Interviewer: The target is 3-oxoacyl-[acyl-carrier protein] reductase from leotiomyceta, possibly one domain of it: MASLEGKVIAVTGAASGIGRAVARECASRNARLALADVQRKQLEEFAKELESEGTEVTATVVDVSDSDSVDRWIGATIDHYGRLDGAANIAGIEGDEKVFLITTRSL

The starting minibinder has 94 residues: GPPPPRISLFPYDPKTGRELGKRPGFPDFIILAEADPERVGRNLVLYLEFLLEQLAKDGPVEPVPYEFKPDMPEEEARRELAELRRELEERRRR

Predicted structure:
């Protein structure tokens, strides 16, 4: 399959804006999702919408400036789905984000 | 208004959950405030799919300095990724 089917994608900032658009597009490509945002109500409403459309999704309130909270969320995501294939860090944290675009093959 | 958010994409090793390709020096995606979130979102997913595709290929994939602009028209984004695919395949043959 030339899609995201079978993949687990984590998205921060998922409740609105670009993060919501990323999550929706991943869902349309048959990904399973782990969504994070600080906006609990908006995040939960969006997750229910995606679930109603057939997407496997989890929703967790996470402040990405708290690295321990992010680590716990990633660990819980792997525990839940058994894998994690990629992440889109969309939540805006001025000056603190790191960039990953290209990888080496796994060793 | 506030500065535009920086956006980053992280491929992960599905067996261990460790981040793959965490390489300082590749650019954030910087999104202008007037950018269309839907266009940007679709283009970022095109790029994520490209990264996962490259991880599945034989041989090492070294970082290539590359500026992908997620707010470009989708057809242009597809062209840019096609050119990058071609360049990476040529580098694999060397």
């Amino acid at each position: 399959m030339a899609s995201l089917e079978g993949k687990v994608i984590a998205v921060t900032g998922a409740a609105s804006g670009i993060g919501r658009a990323v999550a929706r597009e991943c869902a349309s490509r048959n990904a399973r999702l782990a969504l994070a945002d600080v906006q609990r109500k908006q995040l939960e409403e969006f997750a229910k919408e995606l679930e109603s459309e057939g997407t496997e999704v989890t929703a967790t309130v996470v402040d990405v400036s708290d690295s321990d909270s992010v680590d716990r969320w990633i660990g819980a995501t792997i525990d839940h789905y058994g894998r994690l294939d990629g992440a889109a860090n969309i939540a805006g944290i001025e000056g603190d984000e790191k960039v990953f675009l290209i990888t080496t093959r796994s060793l | 208004g506030p500065p535009p958010p920086r956006i980053s994409l992280f491929p992960y090793d599905p067996k261990t959950g460790r981040e793959l390709g965490k390489r300082p020096g590749f650019p954030d995606f910087i999104i202008l405030a007037e950018a269309d979130p839907e266009r940007v979102g679709r283009n970022l997913v095109l790029y994520l799919e490209f990264l996962l595709e490259q991880l599945a290929k034989d041989g090492p994939v070294e970082p290539v300095p590359y500026e992908f602009k997620p707010d470009m028209p989708e057809e242009e984004a597809r062209r840019e990724l096609a050119e990058l695919r071609r360049e990476l395949e040529e580098r694999r043959r060397r």

Where does it sit?

Designer: Its first strand pairs with the target strand around Ala87 and Asn89, while its first helix lies against target Ile18, Val22, Glu25 and Arg29. Structures and binding changes alike are computed, not measured. From here, residues belong to the binder unless marked as the target's.

Interviewer: What does Arg6Lys/Leu9Thr/Asp28Thr/Pro37Ala do?

Designer: Predicted binding is far weaker, with no reliable pose. In the parent sequence, Leu9 rests on target Ala88, and Pro37 on target Gly17 and Ile18. Smaller replacements may weaken both patches, but no substitution is isolated.

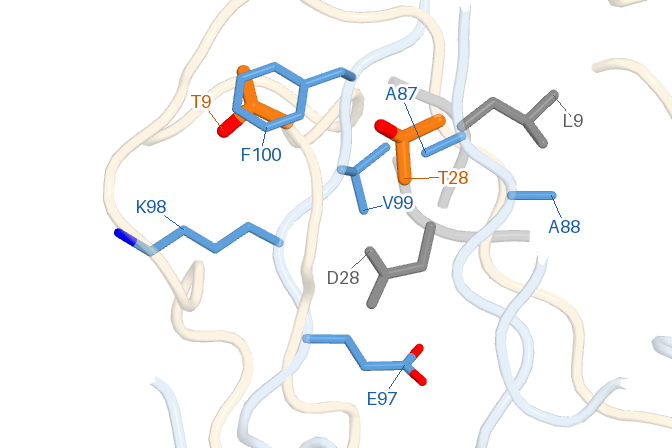
Leu9Thr and Asp28Thr overlaid on the parent pose near target Ala88 and Lys98, with old side chains gray, new ones orange and target residues blue. These views use one predicted model apiece and draw its polar contacts as dashes; some don't hold up in repeat predictions, and the text doesn't count them.

Interviewer: And Pro4Leu/Pro5Val/Phe10Ile/Tyr12Ala?

Designer: Computed binding goes up, making this the parent sequence. The pose shifts, and Leu4 and Arg6 gain backbone hydrogen bonds to target Ile93 and Ala91. Ile10 and Ala12 retain those to target Ala87 and Asp85. Proline lacks an amide hydrogen and constrains the backbone, so replacing it plausibly extends the strand pairing, though all four substitutions share the credit.

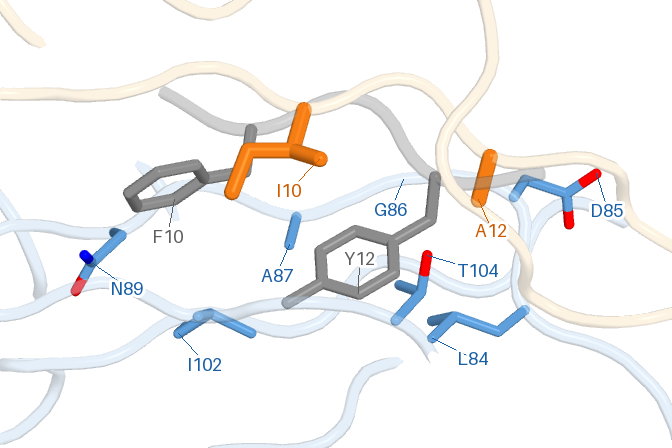
Tyr12Ala and Phe10Ile beside target Asp85 and Ala87.

Interviewer: What about Ser8Asn/Lys15Leu/Glu19Asp/Leu44Arg?

Designer: Predicted affinity falls sharply, and the placement becomes uncertain. Leu44 normally meets target Val22, a nonpolar spot that probably suits arginine poorly. Asn8 might also disturb the backbone pairing with target Asn89.

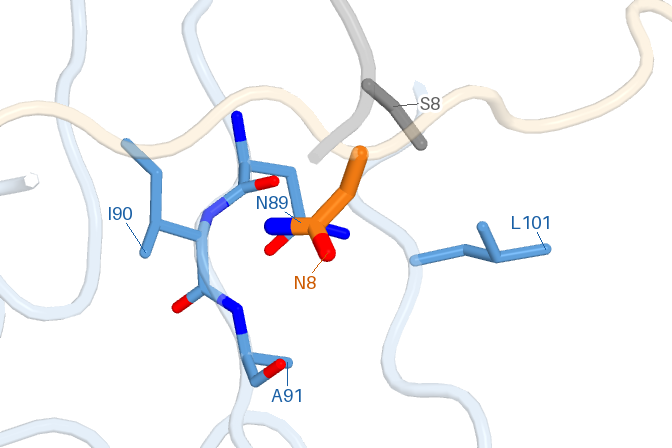
Ser8Asn overlaid on the parent pose near target Asn89.

Interviewer: How does Val5Ala/Val40Ala fare?

Designer: It is computed to be unfavorable. Ala40 loses valine's packing against target Ile18, and Ala5 loses a glancing contact with target Ile90. Reduced hydrophobic contact is the likely cost.

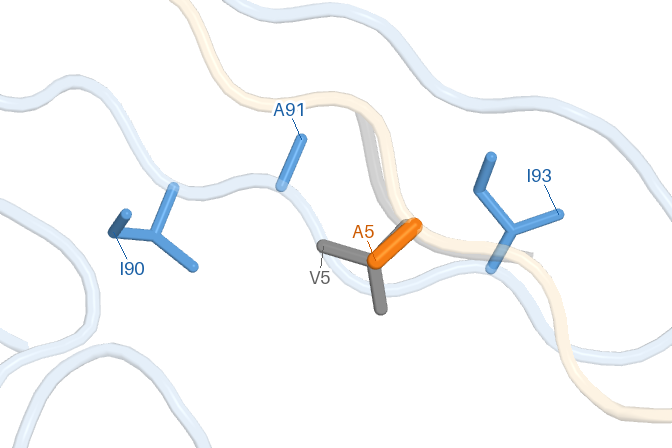
Val5Ala beside target Ile90, Ala91 and Ile93.

Interviewer: And Ala12Arg/Gly17Ser/Asp28Trp/Leu52Ala?

Designer: Computed binding goes down steeply, leaving no dependable pose. Arginine could disturb Ala12's backbone bond to target Asp85, and alanine may not reach target Lys7 as Leu52 does.

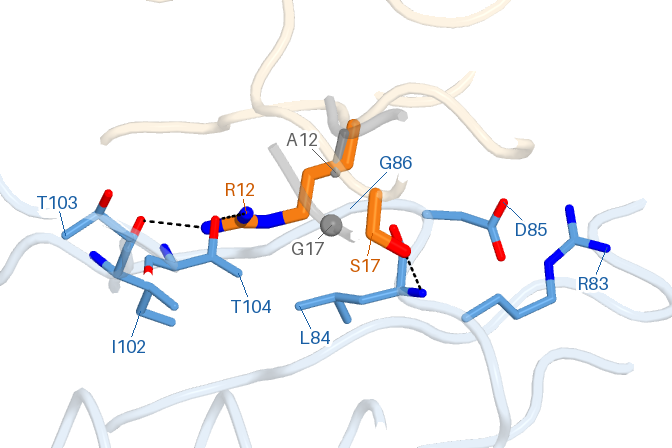
Ala12Arg and Gly17Ser near target Leu84, Asp85 and Thr104.

Interviewer: What happens with Asp28Ser/Leu52Glu?

Designer: Predicted binding is much weaker. Position 28 stays off the interface, while Glu52 replaces packing against target Lys7 with a salt bridge. The pose shifts, Leu4 loses its backbone bond to target Ile93, and Ile10 switches from target Ala87 to target Ile102. The new charge pair apparently cannot repay the disrupted strand.

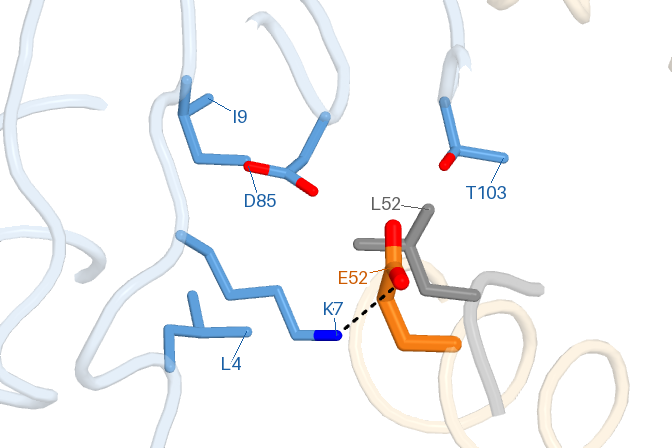
Leu52Glu beside target Lys7 and Ile9.

Interviewer: And Arg18Ala/Glu19Asp?

Designer: Predicted affinity is essentially unchanged, so the parent sequence stays. Both loop positions stop grazing target Thr104, while Ala12 gains contact with target Leu84, and Glu49 with target Ala2.

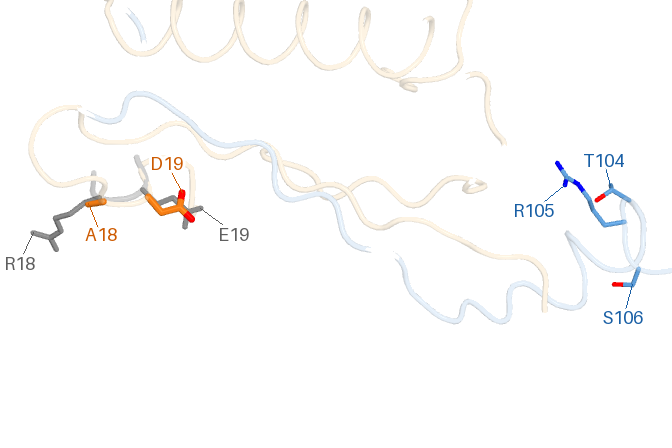
Arg18Ala and Glu19Asp near target Thr104.

Interviewer: What does Pro14Glu/Leu44Lys do?

Designer: This mutant is computed to be strongly unfavorable and cannot be placed reliably. Again a charge replaces the leucine against target Val22, suggesting that spot needs a hydrophobe. Glu14, replacing a proline near target Asp85, could contribute too.

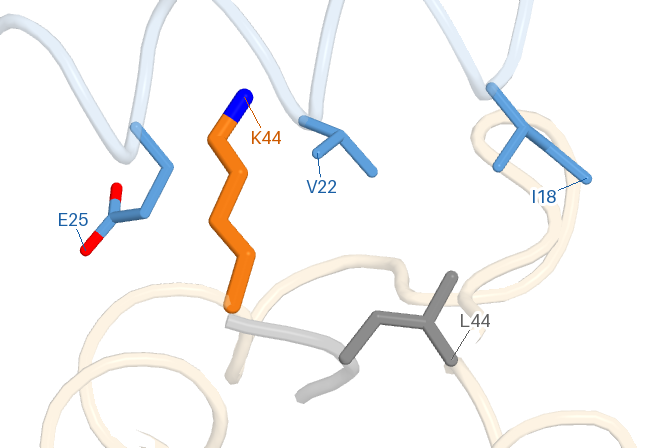
Leu44Lys overlaid on the parent pose near target Val22.

Interviewer: How about Ile31Val/Lys69Thr?

Designer: Predicted affinity rises, and both substitutions carry forward. Val31 only brushes target Ile18, where isoleucine packs more fully, and position 69 makes no lasting contact either way. The contacts don't explain the gain.

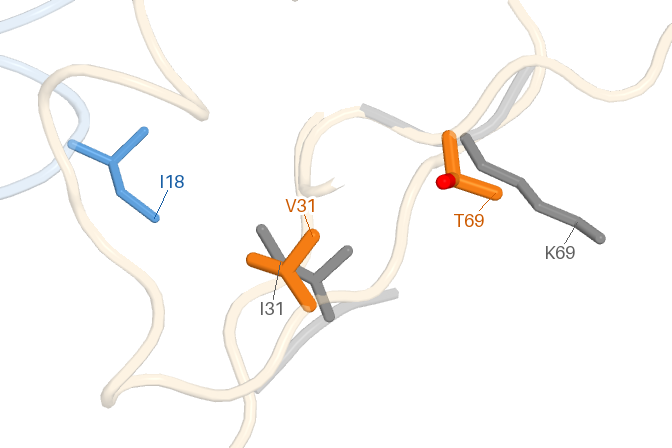
Ile31Val and Lys69Thr, shown with target Ile18.

Interviewer: And Gly17Gln/Glu38Trp?

Designer: Computed binding goes far down. In the parent sequence, Gly17 skims target Ile78 and Leu84, and Glu38 skims target Ala21. The mutant sits differently, with Gln17 on target Val99 and Trp38 on target Arg24, so added bulk may favor a poorer arrangement.

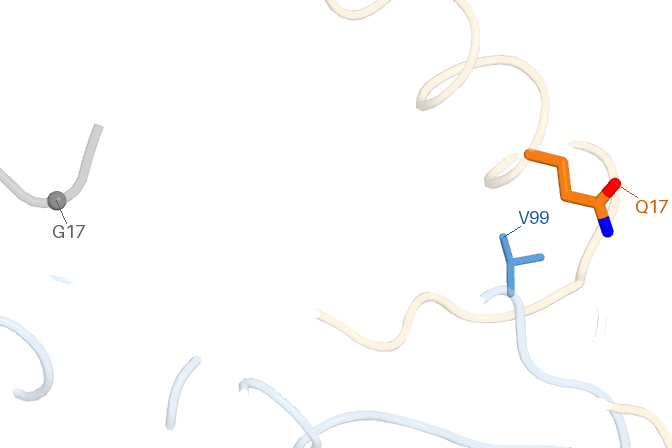
Gly17Gln near target Val99, with the parent overlaid on the mutant pose.

Interviewer: What about Pro11His/Ala12Arg/Gly17Met/Gly41Trp?

Designer: Predicted binding is far weaker, and no trustworthy pose emerges. Gly41 lies near target Ala21 and Val22, where tryptophan may not fit. His11 and Arg12 could also upset the pairing at target Asp85.

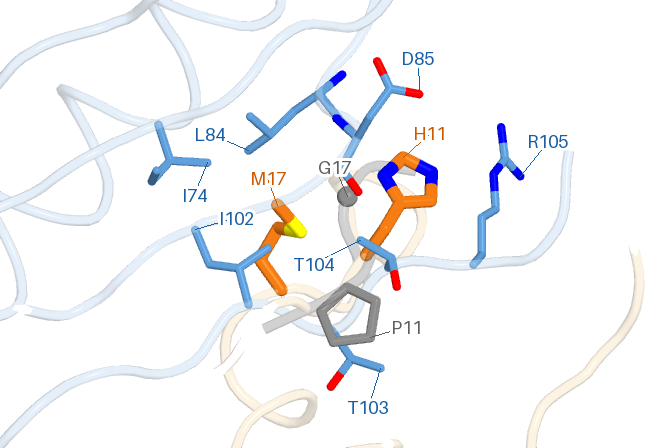
Pro11His and Gly17Met near target Leu84 and Asp85.

Interviewer: And Tyr47Gly/Glu75Ala?

Designer: Predicted binding is stronger, and this becomes the parent sequence. Neither helix position holds a stable target contact before or after. Val5 loses packing against target Ile18, and Pro14 against target Arg83, so the contacts leave the improvement unexplained.

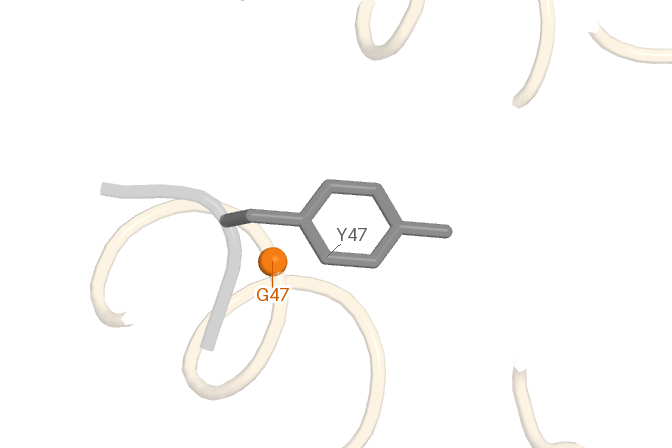
Tyr47Gly, with no target residue close enough to draw.

Interviewer: How does Leu4Ala/Leu46Lys fare?

Designer: Predicted affinity falls steeply. Ala4 loses both packing and the backbone bond to target Ile93, while position 46 still just grazes target Arg29. The pose shifts, Ile30 leaves target Ile93, and Arg42 loses its salt bridge to target Glu25. Leu4's side chain may therefore secure the strand's end.

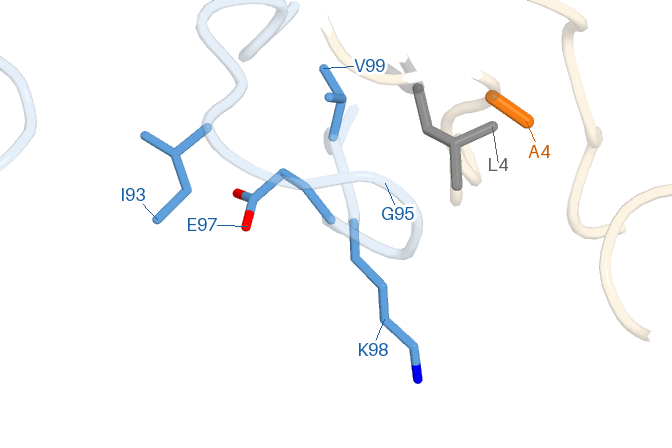
Leu4Ala near target Ile93.

Interviewer: And Lys15Ala/Phe26Leu?

Designer: Computed binding holds about level, and neither substitution is kept. Both loop positions stay off the interface. The salt bridge from Arg42 to target Glu25 disappears here too, suggesting it is dispensable.

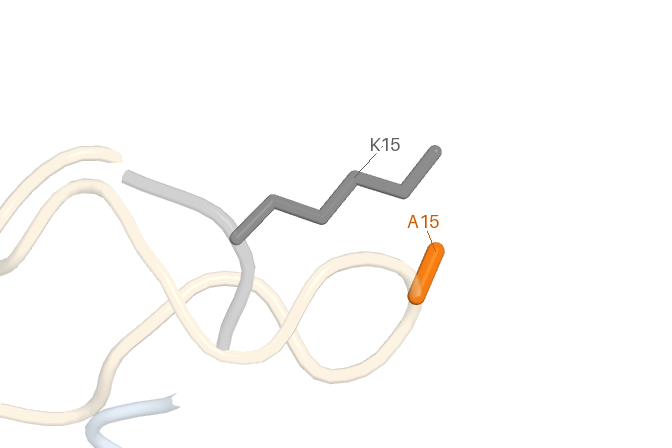
Lys15Ala, with the parent overlaid on the mutant pose and no target residue nearby.

Interviewer: What does Arg6Tyr/Ala12Ile/Val45Leu/Glu49Phe do?

Designer: It is computed to be highly unfavorable, with no settled pose. Phenylalanine cannot reproduce Glu49's salt bridge to target Arg29, and the hydrogen bond to target Ser3 is also at risk. Leucine may crowd Val45's niche among target Val22, Glu25, Cys26 and Arg29. Positions 6 and 12 both pair with the target backbone, so blame stays shared.

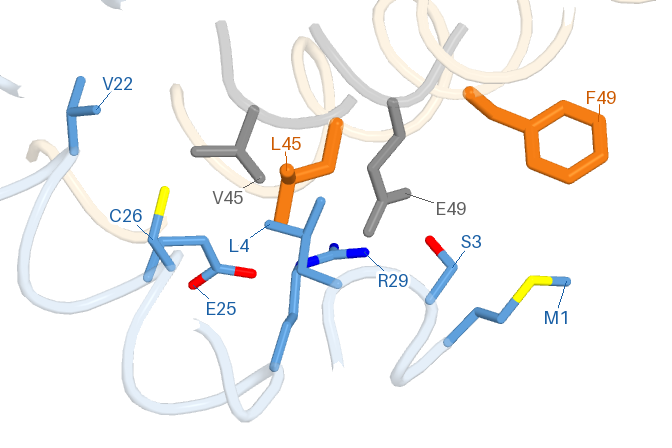
Val45Leu and Glu49Phe overlaid on the parent pose near target Ser3, Cys26 and Arg29.

Interviewer: And Thr16Ser/Arg18Tyr?

Designer: Computed binding goes down sharply. Both previously free positions now brush target Ser106, the pose shifts, and Arg42's salt bridge breaks. These modest changes don't account for so large a loss.

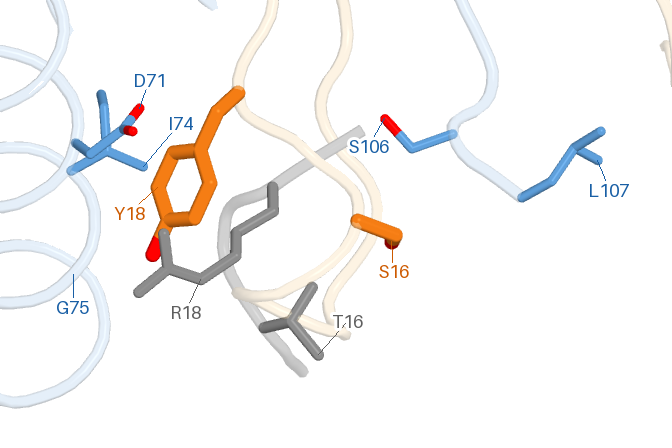
Thr16Ser and Arg18Tyr near target Ser106 and Leu107, with the parent overlaid on the mutant pose.

Interviewer: What about Pro14Ser/Glu67Tyr?

Designer: Predicted binding is much weaker, in a different pose. Neither position engages the target steadily before or after, so contacts offer no explanation. Proline's stiffness might help shape its loop.

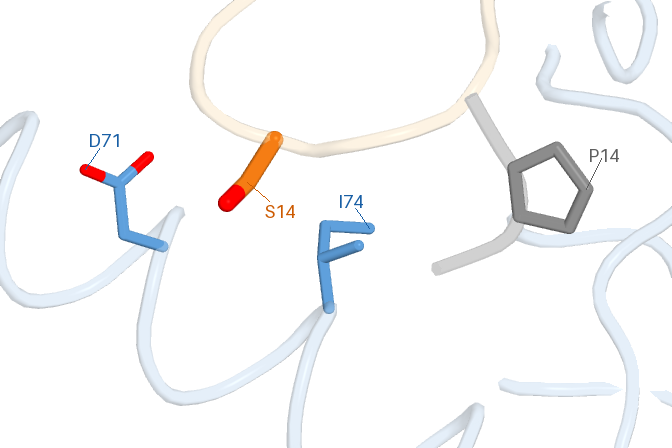
Pro14Ser with target Asp71 and Ile74, the parent overlaid on the mutant pose.

Interviewer: Which design comes out best?

Designer: The one carrying Pro4Leu/Pro5Val/Phe10Ile/Tyr12Ala/Ile31Val/Tyr47Gly/Lys69Thr/Glu75Ala. Its interface is confidently modelled, and predicted binding is far stronger than at the start. Its sequence is: GPPLVRISLIPADPKTGRELGKRPGFPDFIVLAEADPERVGRNLVLGLEFLLEQLAKDGPVEPVPYEFTPDMPEAEARRELAELRRELEERRRR

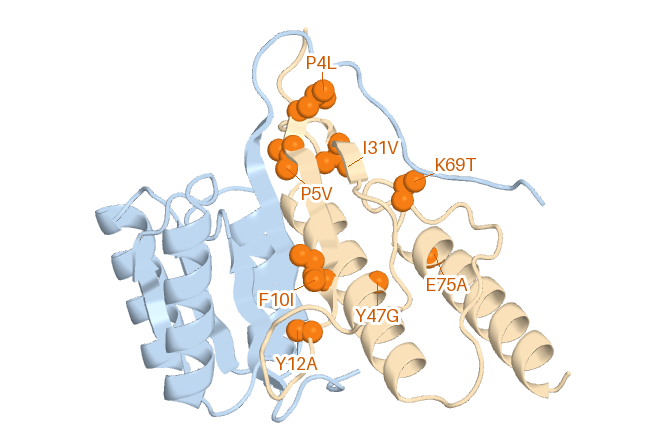
The final complex, target pale blue and binder pale orange, with side chains that differ from the start as orange spheres.

Interviewer: What does this target want from a binder?

Designer: The predictions favor a long paired strand, with positions 4, 6, 8, 10 and 12 making backbone bonds to target Ile93, Ala91, Asn89, Ala87 and Asp85. Hydrophobic side chains reinforce it: Leu4 and Ile30 on target Ile93, Ile7 on target Ile90, and Leu9 on target Ala88.

They also favor a nonpolar helix face, with Pro37 and Val40 on target Ile18, Leu44 and Val45 on target Val22, Leu48 on target Ile9, and Leu52 on target Lys7. Position 41 stays small, and acidic Glu49 meets target Arg29.

They disfavor mutants with charges at 44 or 52, alanine at 4 or 40, or aromatic bulk at 41 or 49, and loop changes at Pro14 or Gly17 look risky too. Because every mutant combines substitutions, each single-position preference remains an inference.